How does a small protein grip a surface that is partly oily, partly charged and partly bare backbone? Nonpolar side chains need cover from water, while charges and backbone groups need partners to replace the water they give up. Our target, an LBL_2463 family protein from Leptospira, offers all three across a strand, a neighbouring helix and its chain ends.

The target sequence is: MLKDFVYSINVSAGNEYPRKDDGLDPYSTWLYVLFENELQSCMRIVVKKPENLIPLESAFLAENPEKQYCVTESNVADWNSVAFVTSLKGAKAAKLNFACVAEYCLNQNFDIVYGMFNDQRKGIGRIYLEAGAEISKKFSGKIAFKDFKTFGKPATFTIIEIKKNSLQKLSEILRS

The starting binder, 73 residues long, is: MKIDLSDEQYEEIAKSAVELSGKPFTVKLDDVELIDAKRFRIYDENDKFVGYLYVFSNGDAFPVLNDPDGLSL

In silico complex, binder last:
């Protein structure tokens, strides 16, 4: 259901990708928001363990498809599978979802949370950047996923780094 | 102009909202101060924390759950 929702939102946004199990469920936490018992927003956090790759590492460099990034830090996570309904209720739900995922990440005490945004779709990237997330200097090359297309063309993604001060800002969006 | 809700009204809305899940969830007011909202903690029948519930002053309620496959199985 959550993965079906993510796919449905992506299709409505002009994206297309293979629906394959990435084997990351054991390393994943999902936070999702309902309104009147209907799913409005969904996001995934994947923890880096010695035995798994995170989505950042499973991607390939768009300019050199034979290469992949390797994350060597411990205590890191990948924030991905961000999807929400494009409506007033969906936007409000997404705001809560961002705040709660940020709070979750702070409670986990991750040193860095990696994220990404689709270079052809600005909205999610803007949310992260306005909260003070930074485009990664360490992982400055664009990445792509096999058969992931936006408007019929291979999509590229920019990697961002979301550190504790940005997580704190996101987590407090509704605080007085 | 929105009507200010009493503490009892917030709690009543919160209880009604979790009943929509069809699961035996309970709620407990969280100790945070929000703009035009109250936040509740949601617990399952075993007192396991399963997420937050935001109730806004207009009566809208949004559960935020962290059970990854509760809906998808």
């Amino acid at each position: 259901m959550l993965k079906d929702f993510v796919y449905s939102i992506n299709v409505s946004a002009g994206n297309e990708y293979p629906r394959k199990d990435d084997g990351l469920d054991p390393y994943s936490t999902w936070l999702y928001v309902l309104f009147e018992n209907e799913l409005q927003s969904c996001m995934r956090i994947v923890v880096k363990k010695p035995e798994n790759l995170i989505p950042l590492e499973s991607a390939f460099l768009a300019e050199n498809p034979e290469k992949q990034y390797c994350v060597t830090e411990s205590n890191v996570a990948d924030w991905n599978s961000v999807a929400f309904v494009t409506s007033l209720k969906g936007a409000k739900a997404a705001k809560l979802n961002f705040a709660c995922v940020a709070e979750y990440c702070l409670n986990q005490n991750f040193d860095i949370v990696y994220g990404m945004f689709n270079d052809q779709r600005k909205g999610i990237g803007r949310i992260y950047l306005e909260a003070g997330a930074e485009i990664s200097k360490k992982f400055s090359g664009k990445i792509a996923f096999k058969d992931f297309k936006t408007f019929g063309k291979p999509a590229t993604f920019t990697i961002i780094e979301i550190k504790k001060n940005s997580l704190q800002k996101l987590s407090e969006i509704l605080r007085s | 102009m929105k009507i200010d809700l009493s503490d009892e009204q917030y709690e009543e809305i919160a209880k009604s909202a979790v009943e929509l899940s069809g699961k035996p969830f309970t709620v407990k007011l969280d100790d945070v101060e929000l703009i035009d909202a109250k936040r509740f903690r949601i617990y399952d029948e075993n007192d396991k924390f399963v997420g937050y519930l935001y109730v806004f002053s207009n009566g809208d309620a949004f559960p935020v759950l962290n059970d990854p496959d509760g809906l998808s199985l």

Every structure and outcome here is computed, and none is measured. Each mutant is compared with the template, the best design so far, which changes only where stated.

Q: Binder Glu33, in a loop, hydrogen-bonds to target Ser176, and binder Leu65, in strand 4, pairs with and packs against target Tyr32. What do Glu33→Ala and Leu65→Met do to complex formation?

A: They are predicted to leave it essentially unaffected. Both backbone pairings survive, and methionine still packs on Tyr32. Position 33 loses an additional hydrogen bond, which appears dispensable.

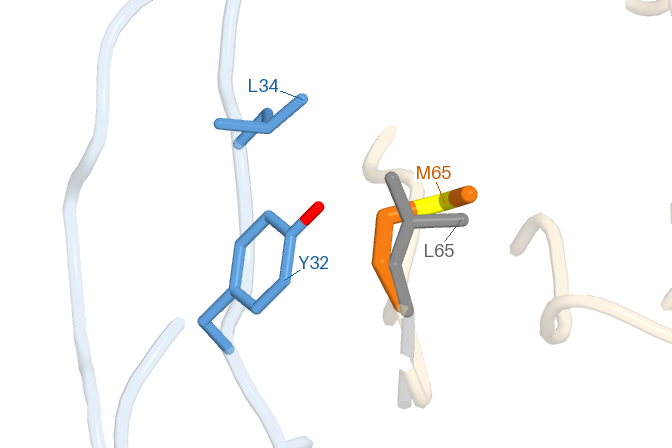
Binder Leu65→Met beside target Tyr32 and Leu34, with the old side chain gray, the new one orange and target residues blue. Dashes in these pictures mark polar contacts in a single prediction; a bond that most other predictions lack is treated as absent in the text.

Q: Binder Arg39, in strand 2, forms a salt bridge with target Glu103 near target Arg175, and binder Leu71, in a loop, touches target Tyr32. Do Arg39→Glu and Leu71→Phe make the association less stable?

A: Yes, it is predicted to be far less stable, with no reliable binding geometry. Glutamate would plausibly repel Glu103, though the bulkier phenylalanine may share the blame.

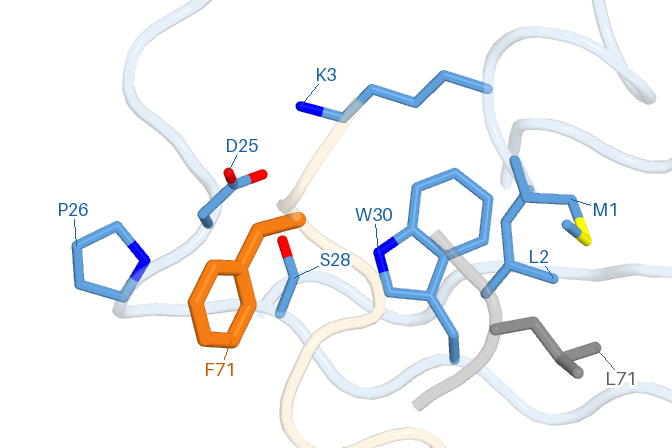
Binder Leu71→Phe laid onto the template's pose, with target Met1, Leu2, Lys3, Asp25 and Trp30.

Q: Binder Leu20, in helix 1, rests against target Glu36 and Asn37. Does a mutant with Leu20→Thr and Arg39→Asn, at the binder's bridge to Glu103, hold on more tightly?

A: Seemingly not; its predicted grip loosens greatly. Neither new residue keeps a steady target contact. Asparagine is neutral and short, so losing the salt bridge is a likely cost.

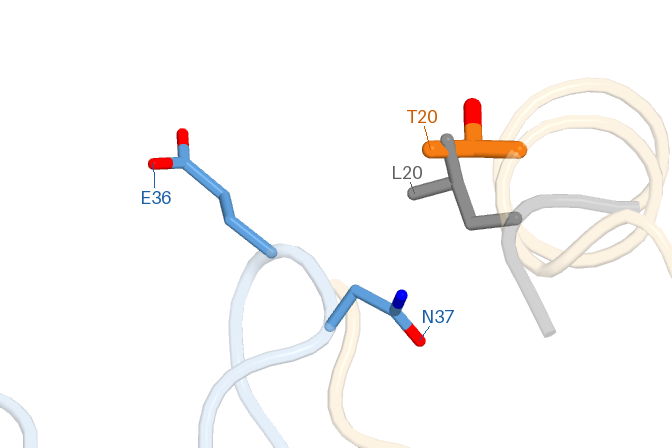
Binder Leu20→Thr near target Glu36 and Asn37.

Q: Binder Glu33 pairs with target Ser176, and binder Arg39 with target Glu103. How do Glu33→Arg and Arg39→Ile affect complex formation?

A: It is predicted to be strongly disfavoured. Both positions disengage, as does binder Ile35 from target Arg175 and binder Phe56 from target Leu96. Isoleucine cannot form the bridge, and the new arginine may be unwelcome near Arg175.

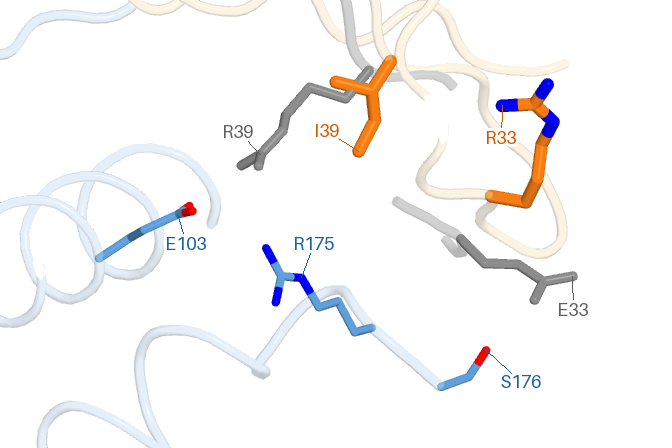
Binder Glu33→Arg and Arg39→Ile with target Glu103, Arg175 and Ser176.

Q: Binder Leu20 lies on target Glu36 and Asn37, while binder Ala61, in strand 4, grazes target Leu34 and Phe35. Do Leu20→Phe and Ala61→Val destabilise the association?

A: No, predicted stability is about the same. Valine remains marginal and phenylalanine finds no lasting contact. Leu20's packing thus seems expendable, which points to Arg39→Asn as the costlier partner of Leu20→Thr.

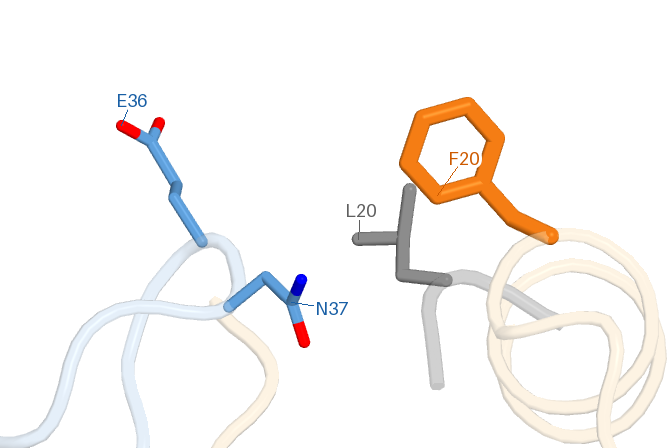
Binder Leu20→Phe near target Glu36 and Asn37.

Q: Binder Tyr54, in strand 3, covers target Leu96, Cys100 and Leu174, while binder Pro68, in strand 4, has no regular contact. Do Tyr54→Lys and Pro68→Arg tighten the hold?

A: Seemingly not; the modelled hold is much weaker, and the binder cannot be placed with confidence. A charge probably suits this nonpolar patch poorly, although removing proline could also disturb the backbone.

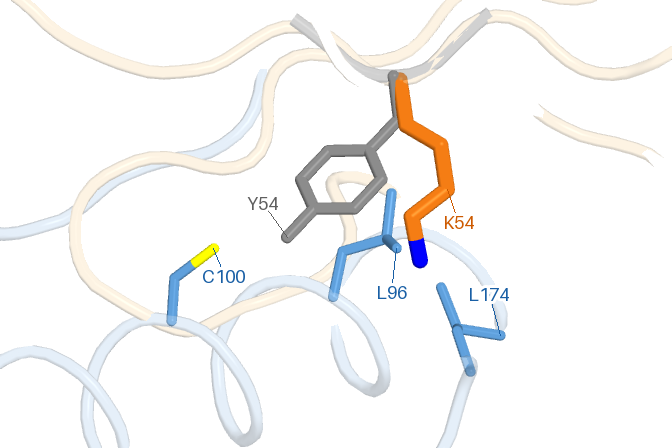
Binder Tyr54→Lys laid onto the template's pose, with target Leu96, Cys100 and Leu174.

Q: Binder Phe56, in strand 3, packs against target Lys92 and Leu96. Binder Phe62, in strand 4, touches these and target Val33, Phe35 and Ala93. What do Phe56→Asp and Phe62→Val mean for complex formation?

A: It is predicted to be heavily disfavoured, and no dependable pose emerges. Removing both rings probably leaves the groove between the target's strand and helix unfilled.

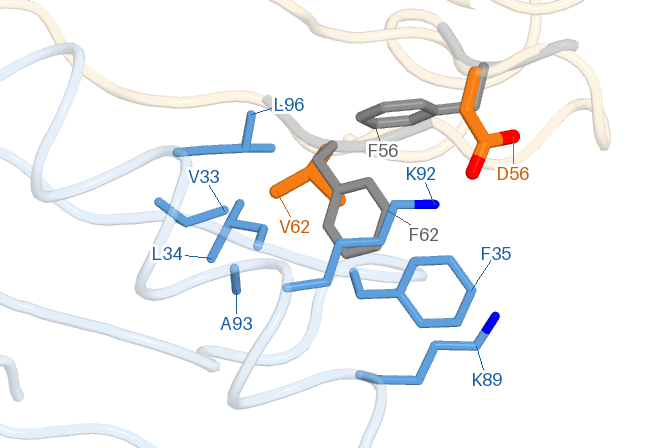
Binder Phe56→Asp and Phe62→Val laid onto the template's pose, with target Val33, Phe35, Lys92, Ala93 and Leu96.

Q: Binder Leu34, in a loop, sits against target Leu174 and Arg175, and binder Arg39 bridges to target Glu103. Is the association less stable with Leu34→Met and Arg39→Met?

A: Yes, far less, by prediction. Met34 keeps only Leu174, Met39 disengages, and binder Tyr54 slips off Leu174. A long side chain without charge seems a poor stand-in for arginine, though the loop substitution may contribute.

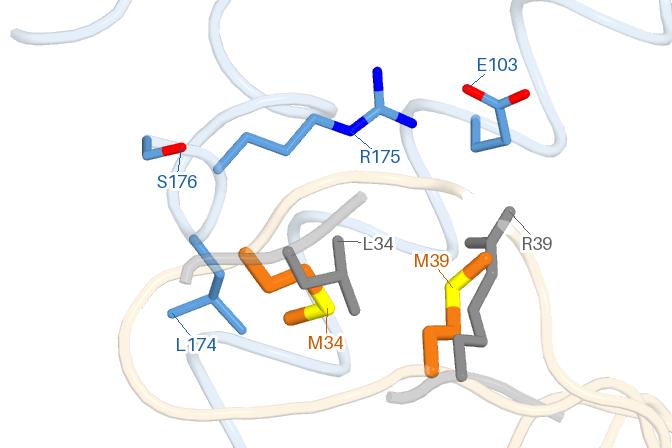
Binder Leu34→Met and Arg39→Met with target Glu103, Leu174, Arg175 and Ser176.

Q: Binder Leu20 meets target Glu36 and Asn37, and binder Leu34 meets target Leu174 and Arg175. Do Leu20→Trp and Leu34→Asn give a firmer grip?

A: Seemingly not; the predicted grip is far looser and the placement uncertain. Since position 20 tolerates phenylalanine, suspicion falls on polar asparagine beside Leu174, though tryptophan might also be too large.

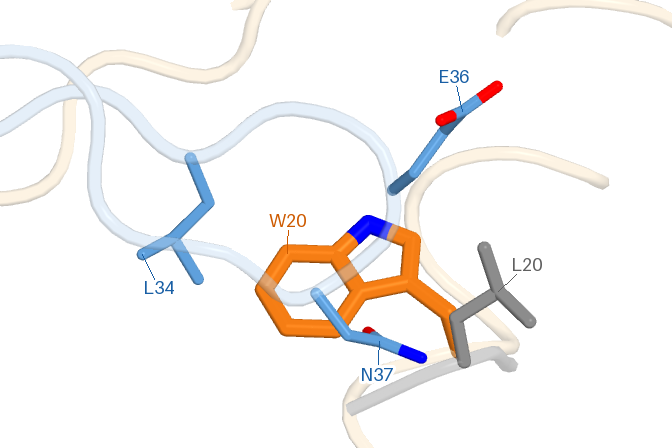
Binder Leu20→Trp near target Leu34, Glu36 and Asn37.

Q: Binder Phe56 lies on target Lys92 and Leu96, and binder Val64, in strand 4, on target Val33 and Cys100. How does complex formation respond to Phe56→Tyr and Val64→Ala?

A: It is predicted to be strongly disfavoured. Tyrosine keeps Lys92 but loses Leu96, and alanine only brushes the target. Both substitutions probably loosen the nonpolar centre of the interface.

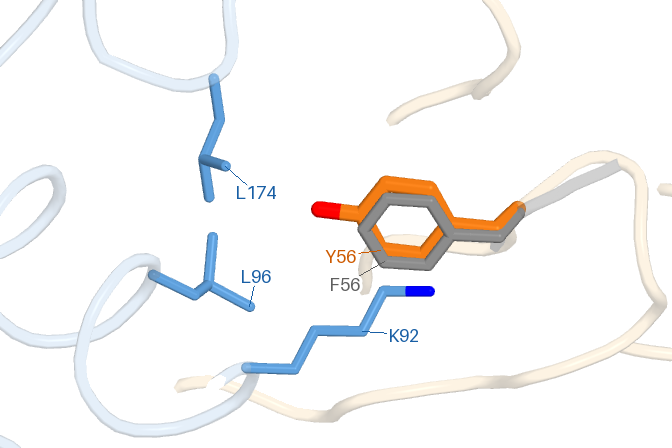
Binder Phe56→Tyr with target Lys92, Leu96 and Leu174.

Q: Binder Ser21, in helix 1, grazes target Asn37, and binder Leu34 packs against target Leu174 and Arg175. Do Ser21→Gly and Leu34→Lys make the association less stable?

A: Yes, it is computed to be much less stable, with no trustworthy arrangement. Lysine may repel Arg175 and cover Leu174 poorly, while glycine may weaken the binder's helix.

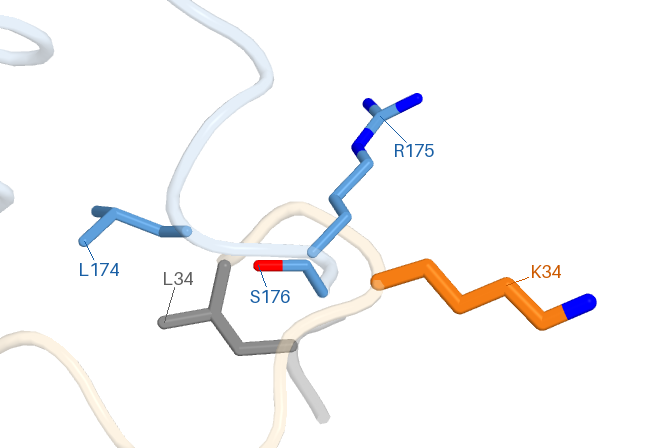
Binder Leu34→Lys near target Leu174, Arg175 and Ser176.

Q: Binder Val32, in a loop, just reaches target Arg175, and binder Phe56 contacts target Lys92 and Leu96. Does the mutant with Val32→Ile and Phe56→Trp hold more tightly?

A: Seemingly not; its predicted grip loosens. Ile32 now packs on Arg175, binder Val64 on Leu96 and binder Leu73 on target Tyr32. Tryptophan, however, loses Leu96, suggesting that the larger ring fits less well.

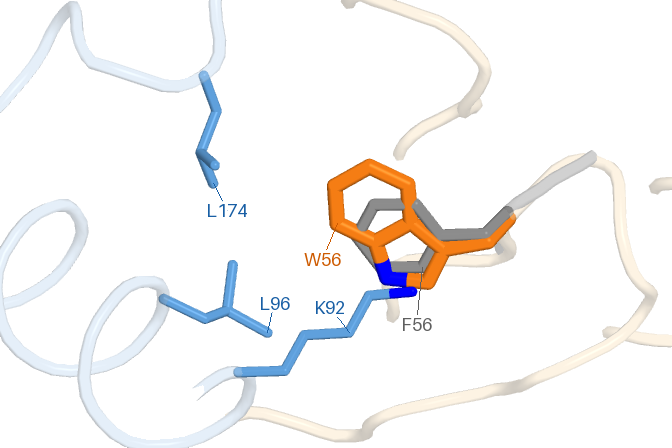
Binder Phe56→Trp with target Lys92, Leu96 and Leu174.

Q: Binder Ser21 skims target Asn37, and binder Ser72, in the tail, skims target Leu2. What do Ser21→Met and Ser72→Asn do to complex formation?

A: It is predicted to be favoured, and this mutant becomes the template. Methionine reaches target Leu34. Asparagine packs on Leu2, pairs with its backbone and hydrogen-bonds to target Tyr32, while binder Leu73 settles against target Leu2, Asp25 and Trp30. The gain may come from covering the leucine on the target's strand, anchoring the tail, or both.

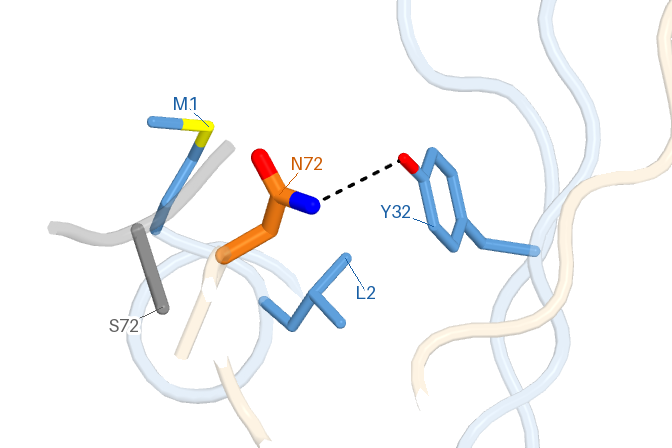
Binder Ser72→Asn with target Met1, Leu2 and Tyr32.

Q: Binder Ile35, in a loop, pairs with the backbone of target Leu174 and packs on target Arg175 and Ser176. Binder Leu65 lies along target Tyr32. Do Ile35→Trp and Leu65→Tyr destabilise the association?

A: Yes, severely, according to the prediction. Both backbone pairings persist, Tyr65 adds target Leu34 and binder Leu71 touches Tyr32. But Trp35 loses isoleucine's packing, and binder Leu20 and Met21 come off the target, perhaps displaced by the tyrosine.

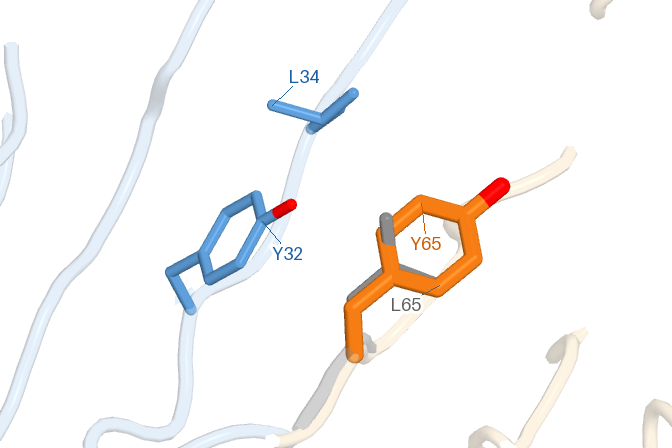
Binder Leu65→Tyr with target Tyr32 and Leu34.

Q: In the binder's tail, Asp69 has no steady contact, while Leu73 pairs with the backbone of target Met1 and touches target Leu2, Lys3, Asp25 and Trp30. Do Asp69→Gly and Leu73→Ala tighten the hold?

A: Seemingly yes; the predicted grip firms, and this becomes the template. Gly69 pairs with the backbone of target Ser28, and Ala73 with that of Lys3 while still touching Lys3 and Trp30. Binder Asp67 gains packing on Trp30, though binder Asn72 loses its bond to target Tyr32. Smaller residues may let the tail lie closer.

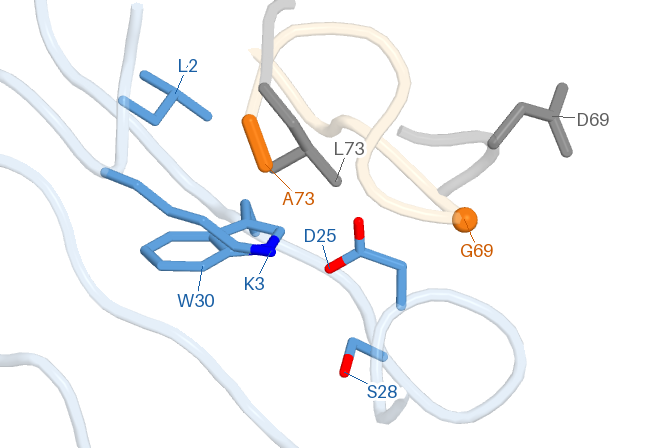
Binder Asp69→Gly and Leu73→Ala with target Leu2, Lys3, Asp25, Ser28 and Trp30.

Q: Binder Arg39 bridges to target Glu103, and binder Phe56 covers target Lys92 and Leu96. How do Arg39→Lys and Phe56→Asp affect complex formation?

A: It is predicted to be strongly disfavoured. Lysine keeps the bridge and aspartate forms another with Lys92. Yet Asp56 leaves Leu96, and binder Val32, Leu34 and Ile35 lose contacts with the target's C-terminal end, despite small gains elsewhere. An exposed ion pair probably cannot repay the lost ring, although lysine is not cleared.

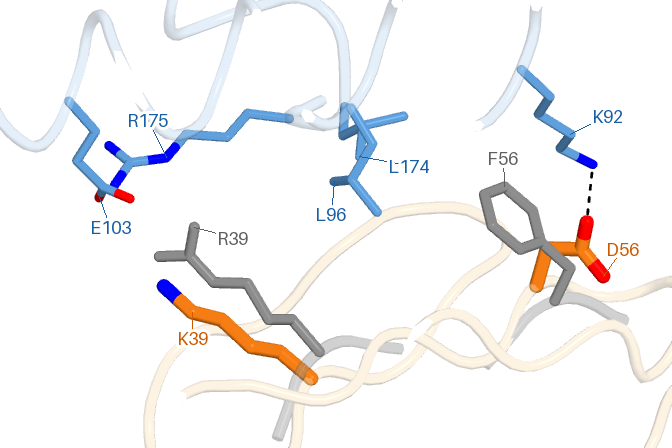
Binder Arg39→Lys and Phe56→Asp with target Lys92, Leu96, Glu103, Leu174 and Arg175.

Q: Binder Asp60, in strand 4, touches target Phe35 and forms a salt bridge with target Lys89. Binder Asn72 pairs with and packs on target Met1 and Leu2. Is the association less stable with Asp60→Met and Asn72→Tyr?

A: Yes, predicted stability drops sharply, and no convincing pose remains. Methionine cannot keep the salt bridge and tyrosine may crowd the tail; either could be responsible.

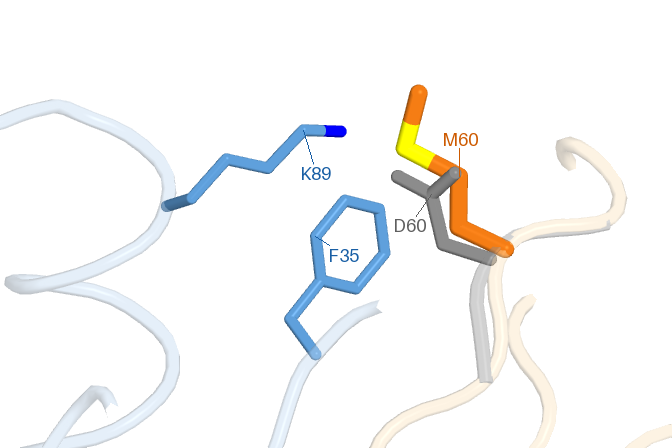
Binder Asp60→Met laid onto the template's pose, with target Phe35 and Lys89.

Q: Binder Phe56 rests on target Lys92 and Leu96, and binder Asp67, in strand 4, pairs with and packs on target Trp30. Do Phe56→Arg and Asp67→Asn give a tighter hold?

A: Seemingly not; the modelled hold is far weaker. Asn67 keeps only the backbone pairing, and Arg56 merely grazes target Leu174. Binder Val64 gains Leu96, but binder Val32, Phe62 and Asn72 each lose a contact. Arginine probably suits neither oily Leu96 nor positive Lys92.

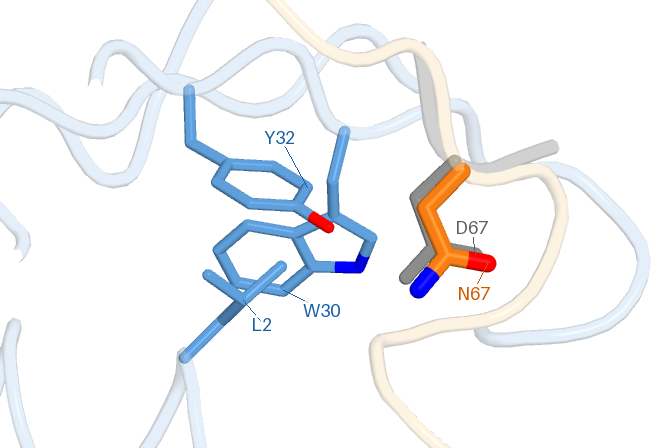
Binder Asp67→Asn with target Leu2, Trp30 and Tyr32.

The best design carries Ser21→Met, Asp69→Gly, Ser72→Asn and Leu73→Ala. It is predicted to bind far better than the start, with a confidently modelled interface.

Its sequence is: MKIDLSDEQYEEIAKSAVELMGKPFTVKLDDVELIDAKRFRIYDENDKFVGYLYVFSNGDAFPVLNDPGGLNA

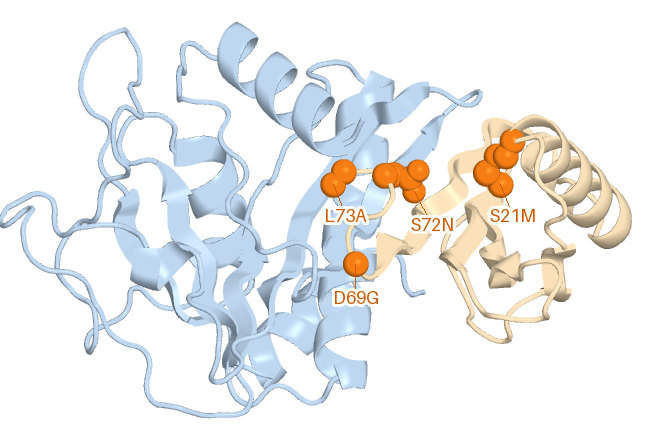
The final complex, with the target pale blue, the binder pale orange and side chains that differ from the start as orange spheres.

What, then, does this target want? Since substitutions come in pairs, each preference is an inference. The predictions favour a binder strand paired with target Trp30, Tyr32 and Leu34, beside a nonpolar centre of binder Tyr54, Phe56, Phe62 and Val64 covering target Val33, Leu96 and Cys100. Binder Leu34 and Ile35 supply aliphatic packing at the target's C-terminal end. At the rim, the predictions favour binder Arg39 opposite target Glu103 and binder Asp60 opposite target Lys89.

They also favour binder Met21 on target Leu34, and a compact tail of Gly69, Asn72 and Ala73 making backbone hydrogen bonds to target Ser28 and the N-terminus. Binder positions 20, 33 and 61 allow some latitude, and 65 accepts methionine. The predictions disfavour charging or shrinking the nonpolar centre, replacing Phe56 even with another aromatic residue, making binder position 34 polar, adding large rings at 35 and 65 together, and giving up the salt bridges.